# A minibinder interface on the anti-sigma factor antagonist of Saccharomonospora piscinae

A surface that mixes exposed leucines with small polar groups and opposite charges poses a chemical problem: a binder must cover the nonpolar parts without stranding the polar ones. The largely helical site examined here, on the anti-sigma factor antagonist of Saccharomonospora piscinae, is such a surface. All structures and outcomes below come from computed predictions of the interface, and no affinity was measured.

Target sequence (possibly one domain of the protein): MTQSCTTRITHHDAITVLRLHGELDLLGTQELGKELEQACEAAQRGVVADLTGLTFLSSSGLSQLLRLADVCARRKVELRVLAPTRVTYRPLQITGLDQQLTVLTSTLDEALASLDPAATSATADAVAG

Starting binder, 63 residues: SNPLEALFGMDGKDQRRILKIWVKNQGYTIDELREEAEEIEDPENKRKIREAIEDAERELAAQ

In silico complex, binder last:
Amino acid sequence: MTQSCTTRITHHDAITVLRLHGELDLLGTQELGKELEQACEAAQRGVVADLTGLTFLSSSGLSQLLRLADVCARRKVELRVLAPTRVTYRPLQITGLDQQLTVLTSTLDEALASLDPAATSATADAVAG
Amino acid sequence: SNPLEALFGMDGKDQRRILKIWVKNQGYTIDELREEAEEIEDPENKRKIREAIEDAERELAAQ
């Protein structure tokens, strides 16, 4: 059976990357929600939710991002949401979540750099914020 | 169109969380949100959104 959404979880030093593809809707969140939350529970210093490959982001998907943000906040783990396409940035903008979450419209490499303790990525945060 | 439509399908707790963001950070007032909610055609979404607005107002007043 074909999944609505898929994830690939990778680790870059102390940073966990959640790379999503497909449609993050009600079905996608039902299929992936626990795995994504567990990855945030196990994260060390930071999480990048990479939405570049999403073709759709519903209200249920936004709720899932809020759950990840809640887990990260409780664990004092930094969260970056990488949303470089209109499909993902627009729903975040409409709901105002782009002002509550750290949303980046750049590349994964730049998102990872923003989490480097010696980072020179303050400019990327200013553009997003 | 009606900005509250972005909240359809969410749990009530997420709806009121976002509504609080709209009031605190995006210049909405509770009265404006009530007015927008009255224009919702679907009775179930209207009911849920009305309840979320009341809960958001109560929580904002308690801060």

On the target, the site comprised one stretch with S59, L62, S63, L66, R67 and D70, and another running from Q93 to Q100. The binder approached it with its second helix and the preceding loop. Each variant was made from, and compared with, the template, meaning the highest-ranking design at that point. Replacements always refer to the binder.

## The middle of helix 2 and its neighbors

The first variant carried R17K. Binder R17 lay against target L66 and formed a salt bridge with D70, although it was also near the like charge of R67. The variant ranked far lower, and no reliable binding mode was predicted. Since lysine keeps the positive charge, the position probably depends on arginine's reach or its flat guanidinium group.

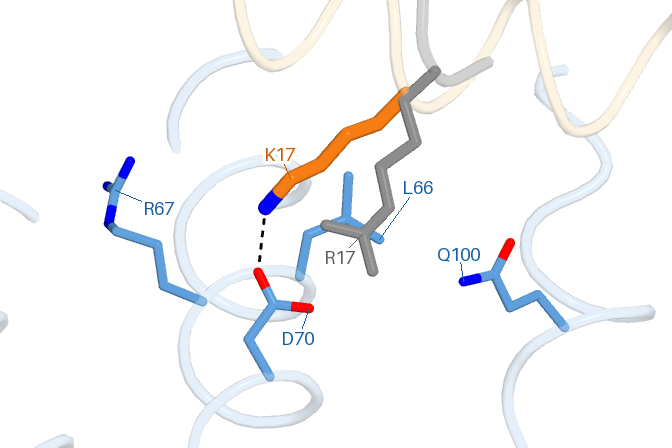
R17K near target L66, R67 and D70, with the old side chain in gray, the new one in orange and target residues in blue. These views use one predicted model apiece and draw its polar contacts as dashes; the text counts only contacts that most of the models share.

A6D and I21F were introduced together. A6, in helix 1, grazed target S59, I94 and T95, while I21 rested on Q100. Predicted affinity fell sharply, and the binder could not be placed with confidence. Either a carboxylate beside a partly nonpolar patch or a bulky ring at position 21 could have been responsible.

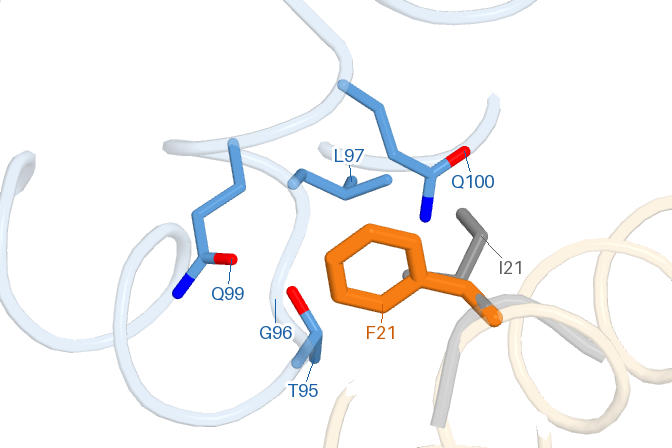
I21F with target residues T95 to L97, Q99 and Q100.

The next variant combined D14Q with R17E. D14 had lain against target S63, hydrogen-bonded to it and formed a salt bridge with R67, while R17 paired with D70. This design ranked much lower and had no dependable docked structure. Neither salt bridge could survive these replacements, and the glutamate would probably repel D70.

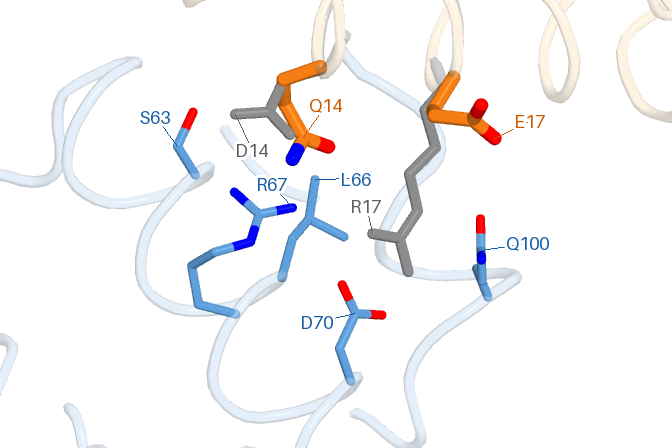
D14Q and R17E, laid onto the template's pose, near target S63, L66, R67 and D70.

## Helix 2 opposite target Q93 to Q100

W22M was paired with N25K. W22 contacted target T95 and hydrogen-bonded to its backbone, whereas N25 only brushed Q99. Predicted affinity rose, and the variant became the template. M22 kept the T95 contact without the hydrogen bond, and K25 lay along Q99, hydrogen-bonding to it through the binder backbone. The unchanged Q26 also gained a hydrogen bond to the Q93 backbone and a contact with G96. A slimmer residue at 22 may have let the helix settle closer, but the two replacements were not separated.

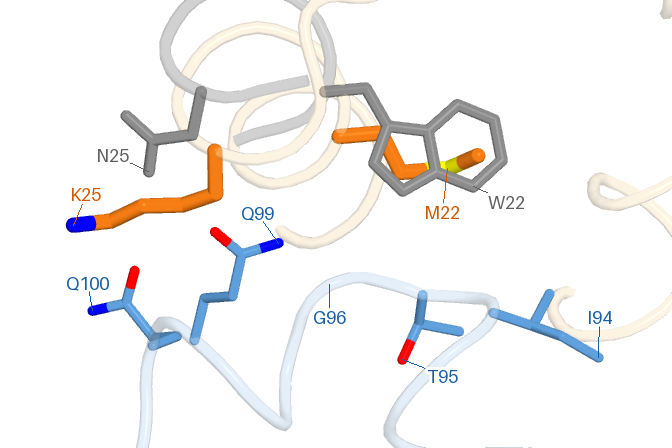
W22M and N25K beside target I94, T95, G96, Q99 and Q100.

I21N and Q26T followed. In the new template, I21 covered target G96 and Q100, and Q26 touched G96 and hydrogen-bonded to the backbones of Q93 and G96. The variant ranked far lower, with its placement uncertain. Asparagine would offer less nonpolar surface than isoleucine, and the short, β-branched threonine might reach G96 poorly while weakening the helix.

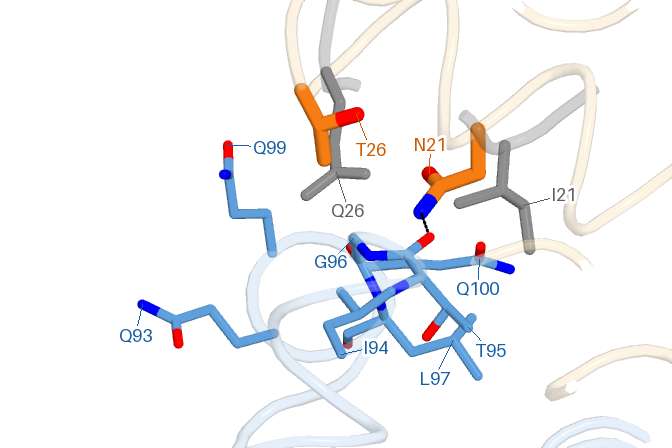
I21N and Q26T facing target Q93 to L97, Q99 and Q100.

## The charged residues of helix 2 and their surroundings

Another variant contained R17N and K25R. R17 still spanned target L66 and D70, and K25 contacted Q99. A large fall in predicted affinity resulted, and no trustworthy complex emerged. The short, neutral asparagine could not form the D70 salt bridge, making it the likelier cause, although K25R was not tested alone.

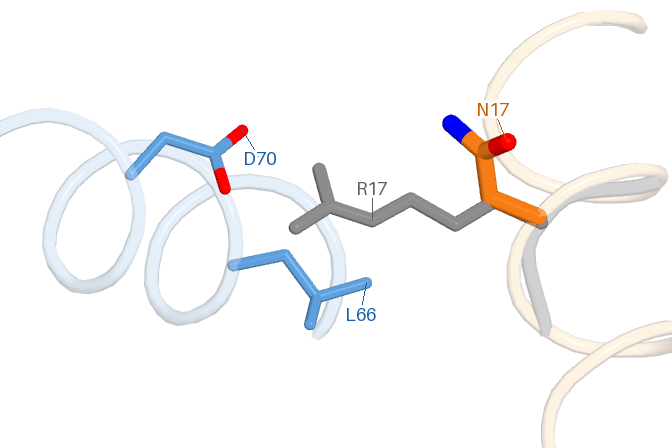
R17N, laid onto the template's pose, with target L66 and D70.

R17E was then made by itself, again replacing the arginine that contacted target L66 and D70. It ranked far below the template and gave no credible binding geometry. Charge reversal here was therefore sufficient without D14Q. Any attraction to nearby R67 apparently could not make up for setting one carboxylate against another at D70.

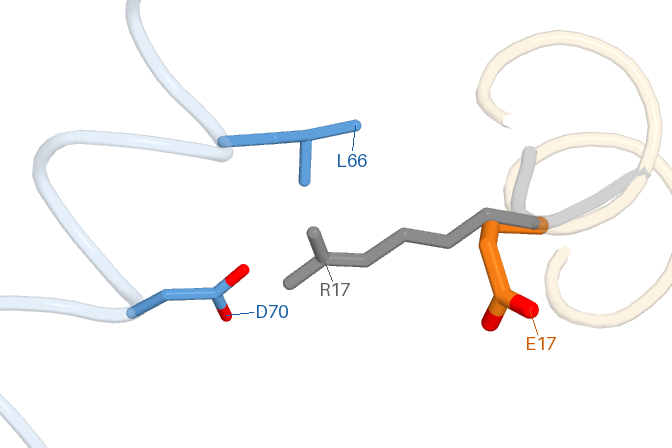
R17E next to target L66 and D70.

A6V was combined with D14Q. A6 lightly touched target S59, L62, I94 and T95, and D14 bonded to S63 and R67. Predicted affinity dropped steeply, leaving the binder's position unresolved. Glutamine would give up the salt bridge to R67, while valine might crowd the space around position 6. This variant retained R17, so that residue alone was not enough to hold the interface.

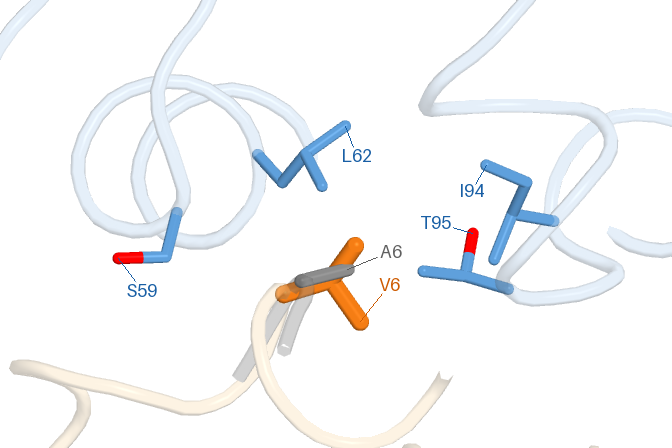
A6V among target S59, L62, I94 and T95.

D14Y and R17I replaced the partners of target S63 and R67 and of L66 and D70, respectively. The design ranked much lower, and its docking was unreliable. Isoleucine might still cover L66, but larger nonpolar surfaces would probably compensate poorly for leaving R67 and D70 without countercharges.

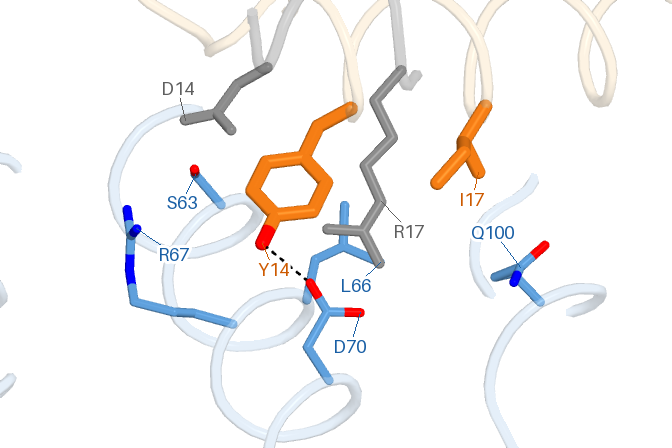
D14Y and R17I opposite target S63, L66, R67 and D70.

## Helix 1 and the nonpolar face of helix 2

L7M changed a helix 1 residue that made only glancing contact with target S59 and T95. The variant ranked higher and was adopted as the template. M7 merely skimmed S59, so the contacts did not explain the gain. An indirect effect on the binder's own packing was possible.

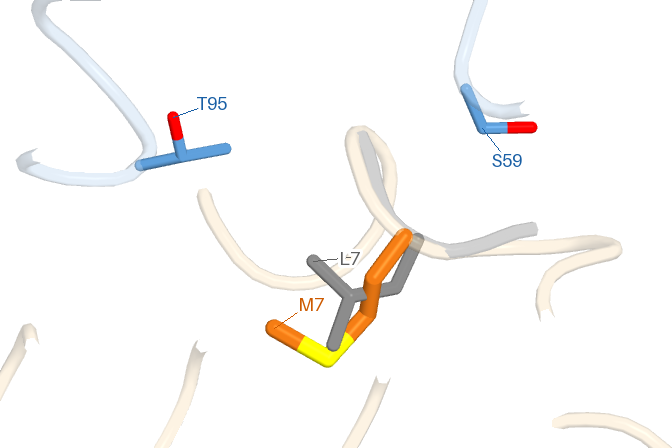
L7M near target S59 and T95.

Q26L and E35R were added together. Q26 touched target G96 and hydrogen-bonded to the Q93 backbone, while E35, in helix 3, had no persistent target contact. Predicted affinity rose, and both replacements were carried forward. L26 rested on G96 without the hydrogen bond, and R35 likewise made no lasting contact. Elsewhere, binder I18 gained contact with L97, and M22 with T95. Leucine favors helices and may suit the exposed backbone of a glycine, but an indirect contribution from R35 could not be excluded.

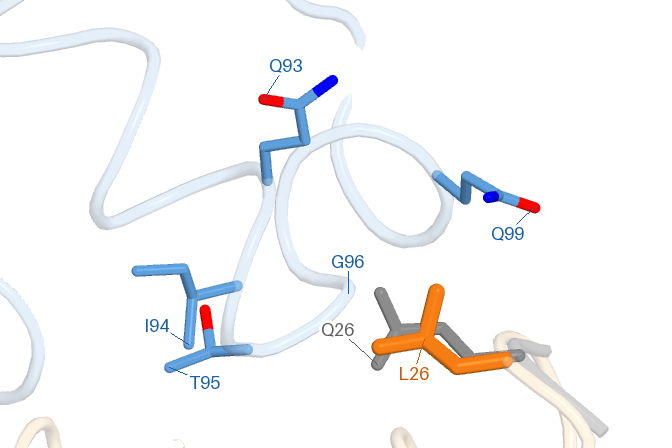
Q26L beside target Q93 to G96 and Q99.

The following variant carried I18M and K25I. I18 sat among target L66, T95 and L97, joining the two stretches of the site, and K25 lay on Q99. It ranked far lower, without a well-defined complex. Flexible methionine may have fitted this nonpolar patch less snugly, or branched isoleucine may have been a poor partner for Q99.

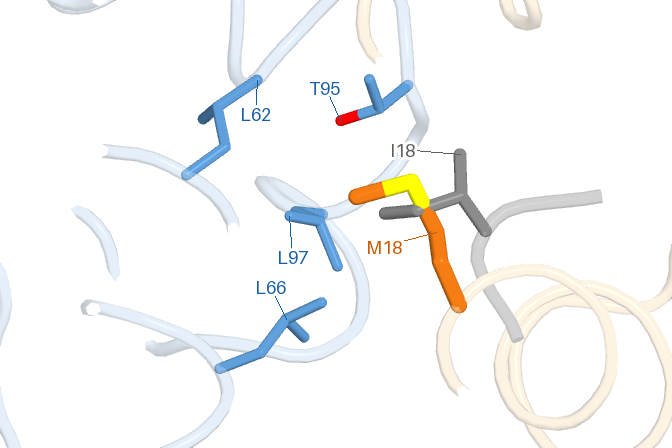
I18M with target L62, L66, T95 and L97.

M7W altered the residue that just reached target S59. Predicted affinity fell substantially, and the prediction settled on no convincing arrangement. Because leucine and methionine had both been accommodated, the large, rigid indole probably disturbed local packing. A marginal target contact did not make the position freely replaceable.

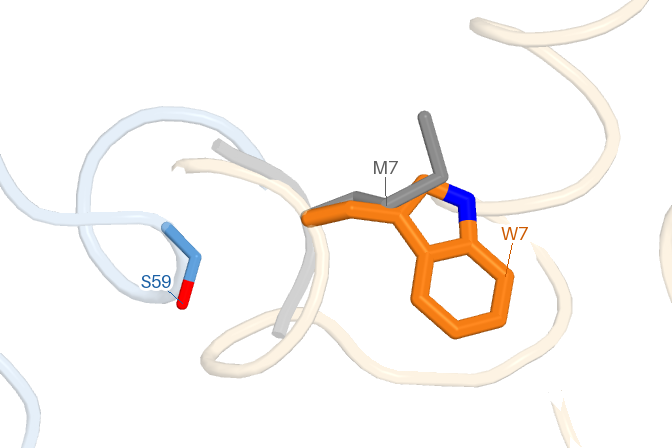
M7W, laid onto the template's pose, near target S59.

## The loop at target S59 and the flanking helices

M10L was made with I21E. M10, in the loop, lay across target S59 and L62, and I21 covered G96 and Q100. The variant fell far down the ranking and could not be docked reliably. Glutamate would bring a charge to a contact previously made by hydrocarbon, and leucine might lack methionine's reach. Their separate effects remained unknown.

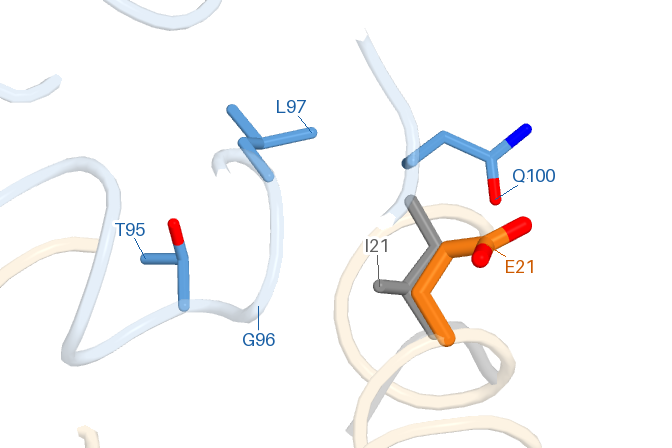
I21E, laid onto the template's pose, with target T95, G96, L97 and Q100.

G9W accompanied I18D. G9 made slight contact with target S59, and I18 was nestled against L66, T95 and L97. Predicted affinity was greatly reduced, with no secure placement. Burying a carboxylate between leucines would be costly, and losing the glycine could also have strained the loop.

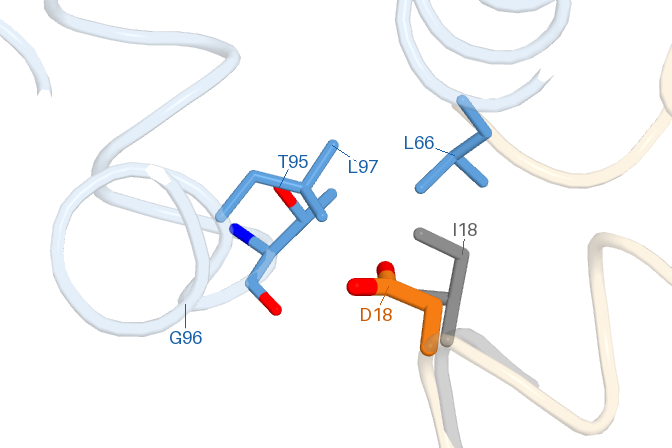
I18D, laid onto the template's pose, near target L66, T95, G96 and L97.

A6G and F8E were tested as a pair. A6 lay at the edge of target S59, L62, I94 and T95, and F8 hydrogen-bonded to S59 through its own backbone. The design ranked much lower, and its binding mode was indeterminate. Glutamate could in principle make the same backbone bond, so the loss may have reflected a looser helix 1 or a loop no longer supported by the phenyl ring.

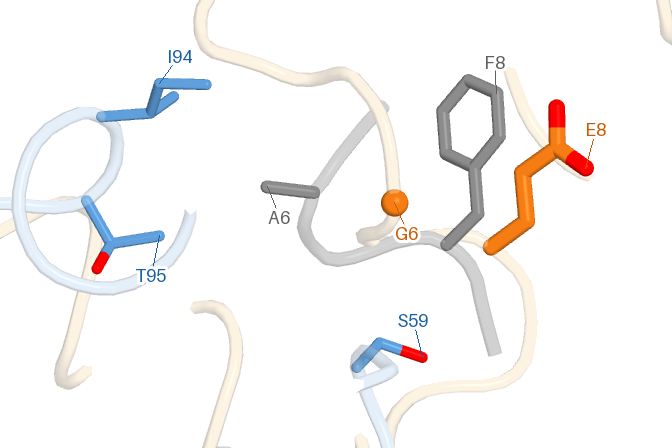
A6G and F8E, laid onto the template's pose, beside target S59, I94 and T95.

M10E alone replaced the methionine covering target S59 and L62. Predicted affinity declined sharply, and no orientation could be trusted. A charged side chain would pay a desolvation penalty against L62, suggesting that this position supplied a needed nonpolar contact.

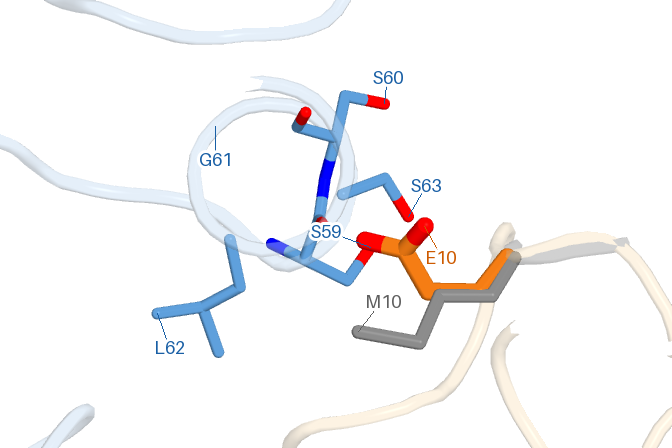
M10E alongside target S59 to S63.

M7Q and M10T changed, respectively, the light contact with target S59 and the closer one with S59 and L62. This variant ranked far lower, and the complex was poorly determined. Both replacements added polarity, and threonine was probably too short to cover L62, consistent with a need for a long nonpolar residue at position 10.

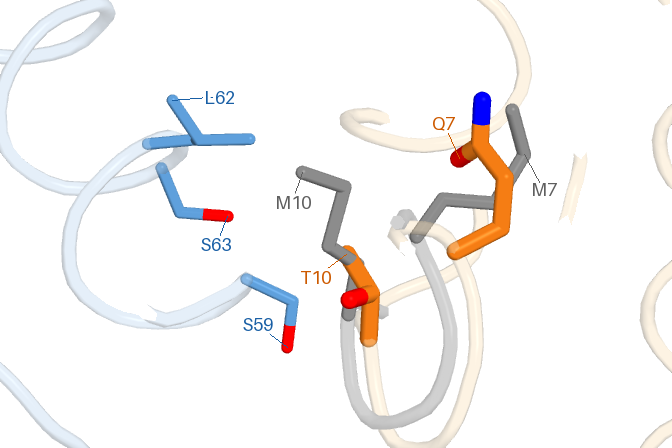
M7Q and M10T, laid onto the template's pose, near target S59, L62 and S63.

G9E was combined with L26F. G9 bordered target S59, and L26 lay on G96. Predicted affinity fell markedly, again without a dependable structure of the complex. The loop may require glycine's backbone freedom, or phenylalanine may be too bulky for a position that accepted glutamine and leucine.

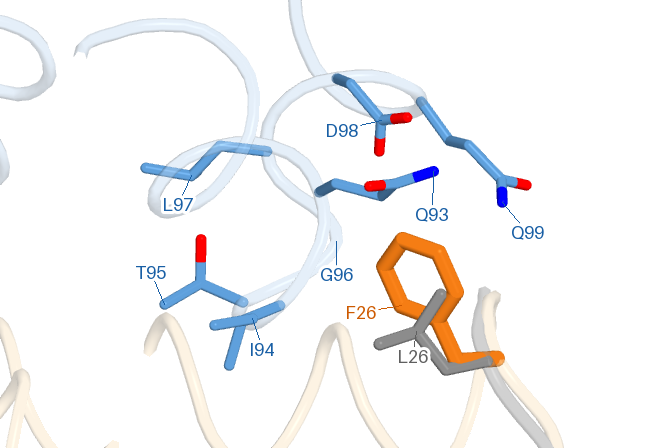
L26F facing target Q93 to Q99.

## The interface as a whole

The highest-ranking design was the template produced by Q26L and E35R, which also retained W22M, N25K and L7M. It ranked far above the starting binder, and its interface was predicted with confidence.

Final binder: SNPLEAMFGMDGKDQRRILKIMVKKLGYTIDELRREAEEIEDPENKRKIREAIEDAERELAAQ

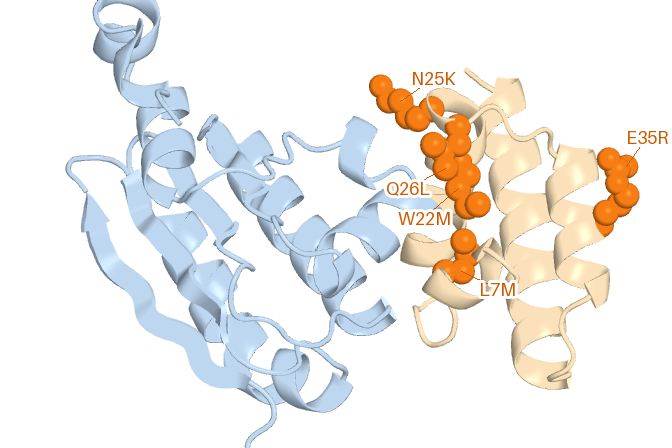
The final complex, with the target in pale blue, the binder in pale orange and side chains that differ from the start as orange spheres.

The predictions favored a binder that pairs the target's charges and covers the adjoining surface with medium-sized nonpolar side chains. Arginine at binder position 17, contacting target L66 and D70, had the most direct support, since even lysine ranked far lower. Aspartate at 14 matched S63 and R67, although it was only ever replaced alongside another residue. Methionine at 10 covered S59 and L62, next to the backbone hydrogen bond from F8 to S59, and isoleucine at 18 joined L66 to T95 and L97. Further along helix 2, the favored set was I21 on G96 and Q100, M22 on T95, K25 on Q99 and L26 on G96. Hydrogen bonds from the side chains at 22 and 26 were dispensable.

The predictions most clearly disfavored acidic residues at 10 and 17 and tryptophan at 7, where methionine did best. Paired replacements also argued, less conclusively, against polar or acidic residues at 18 and 21, aromatic rings at 21 and 26, and changes to A6, F8 or G9, which may shape the approach to target S59.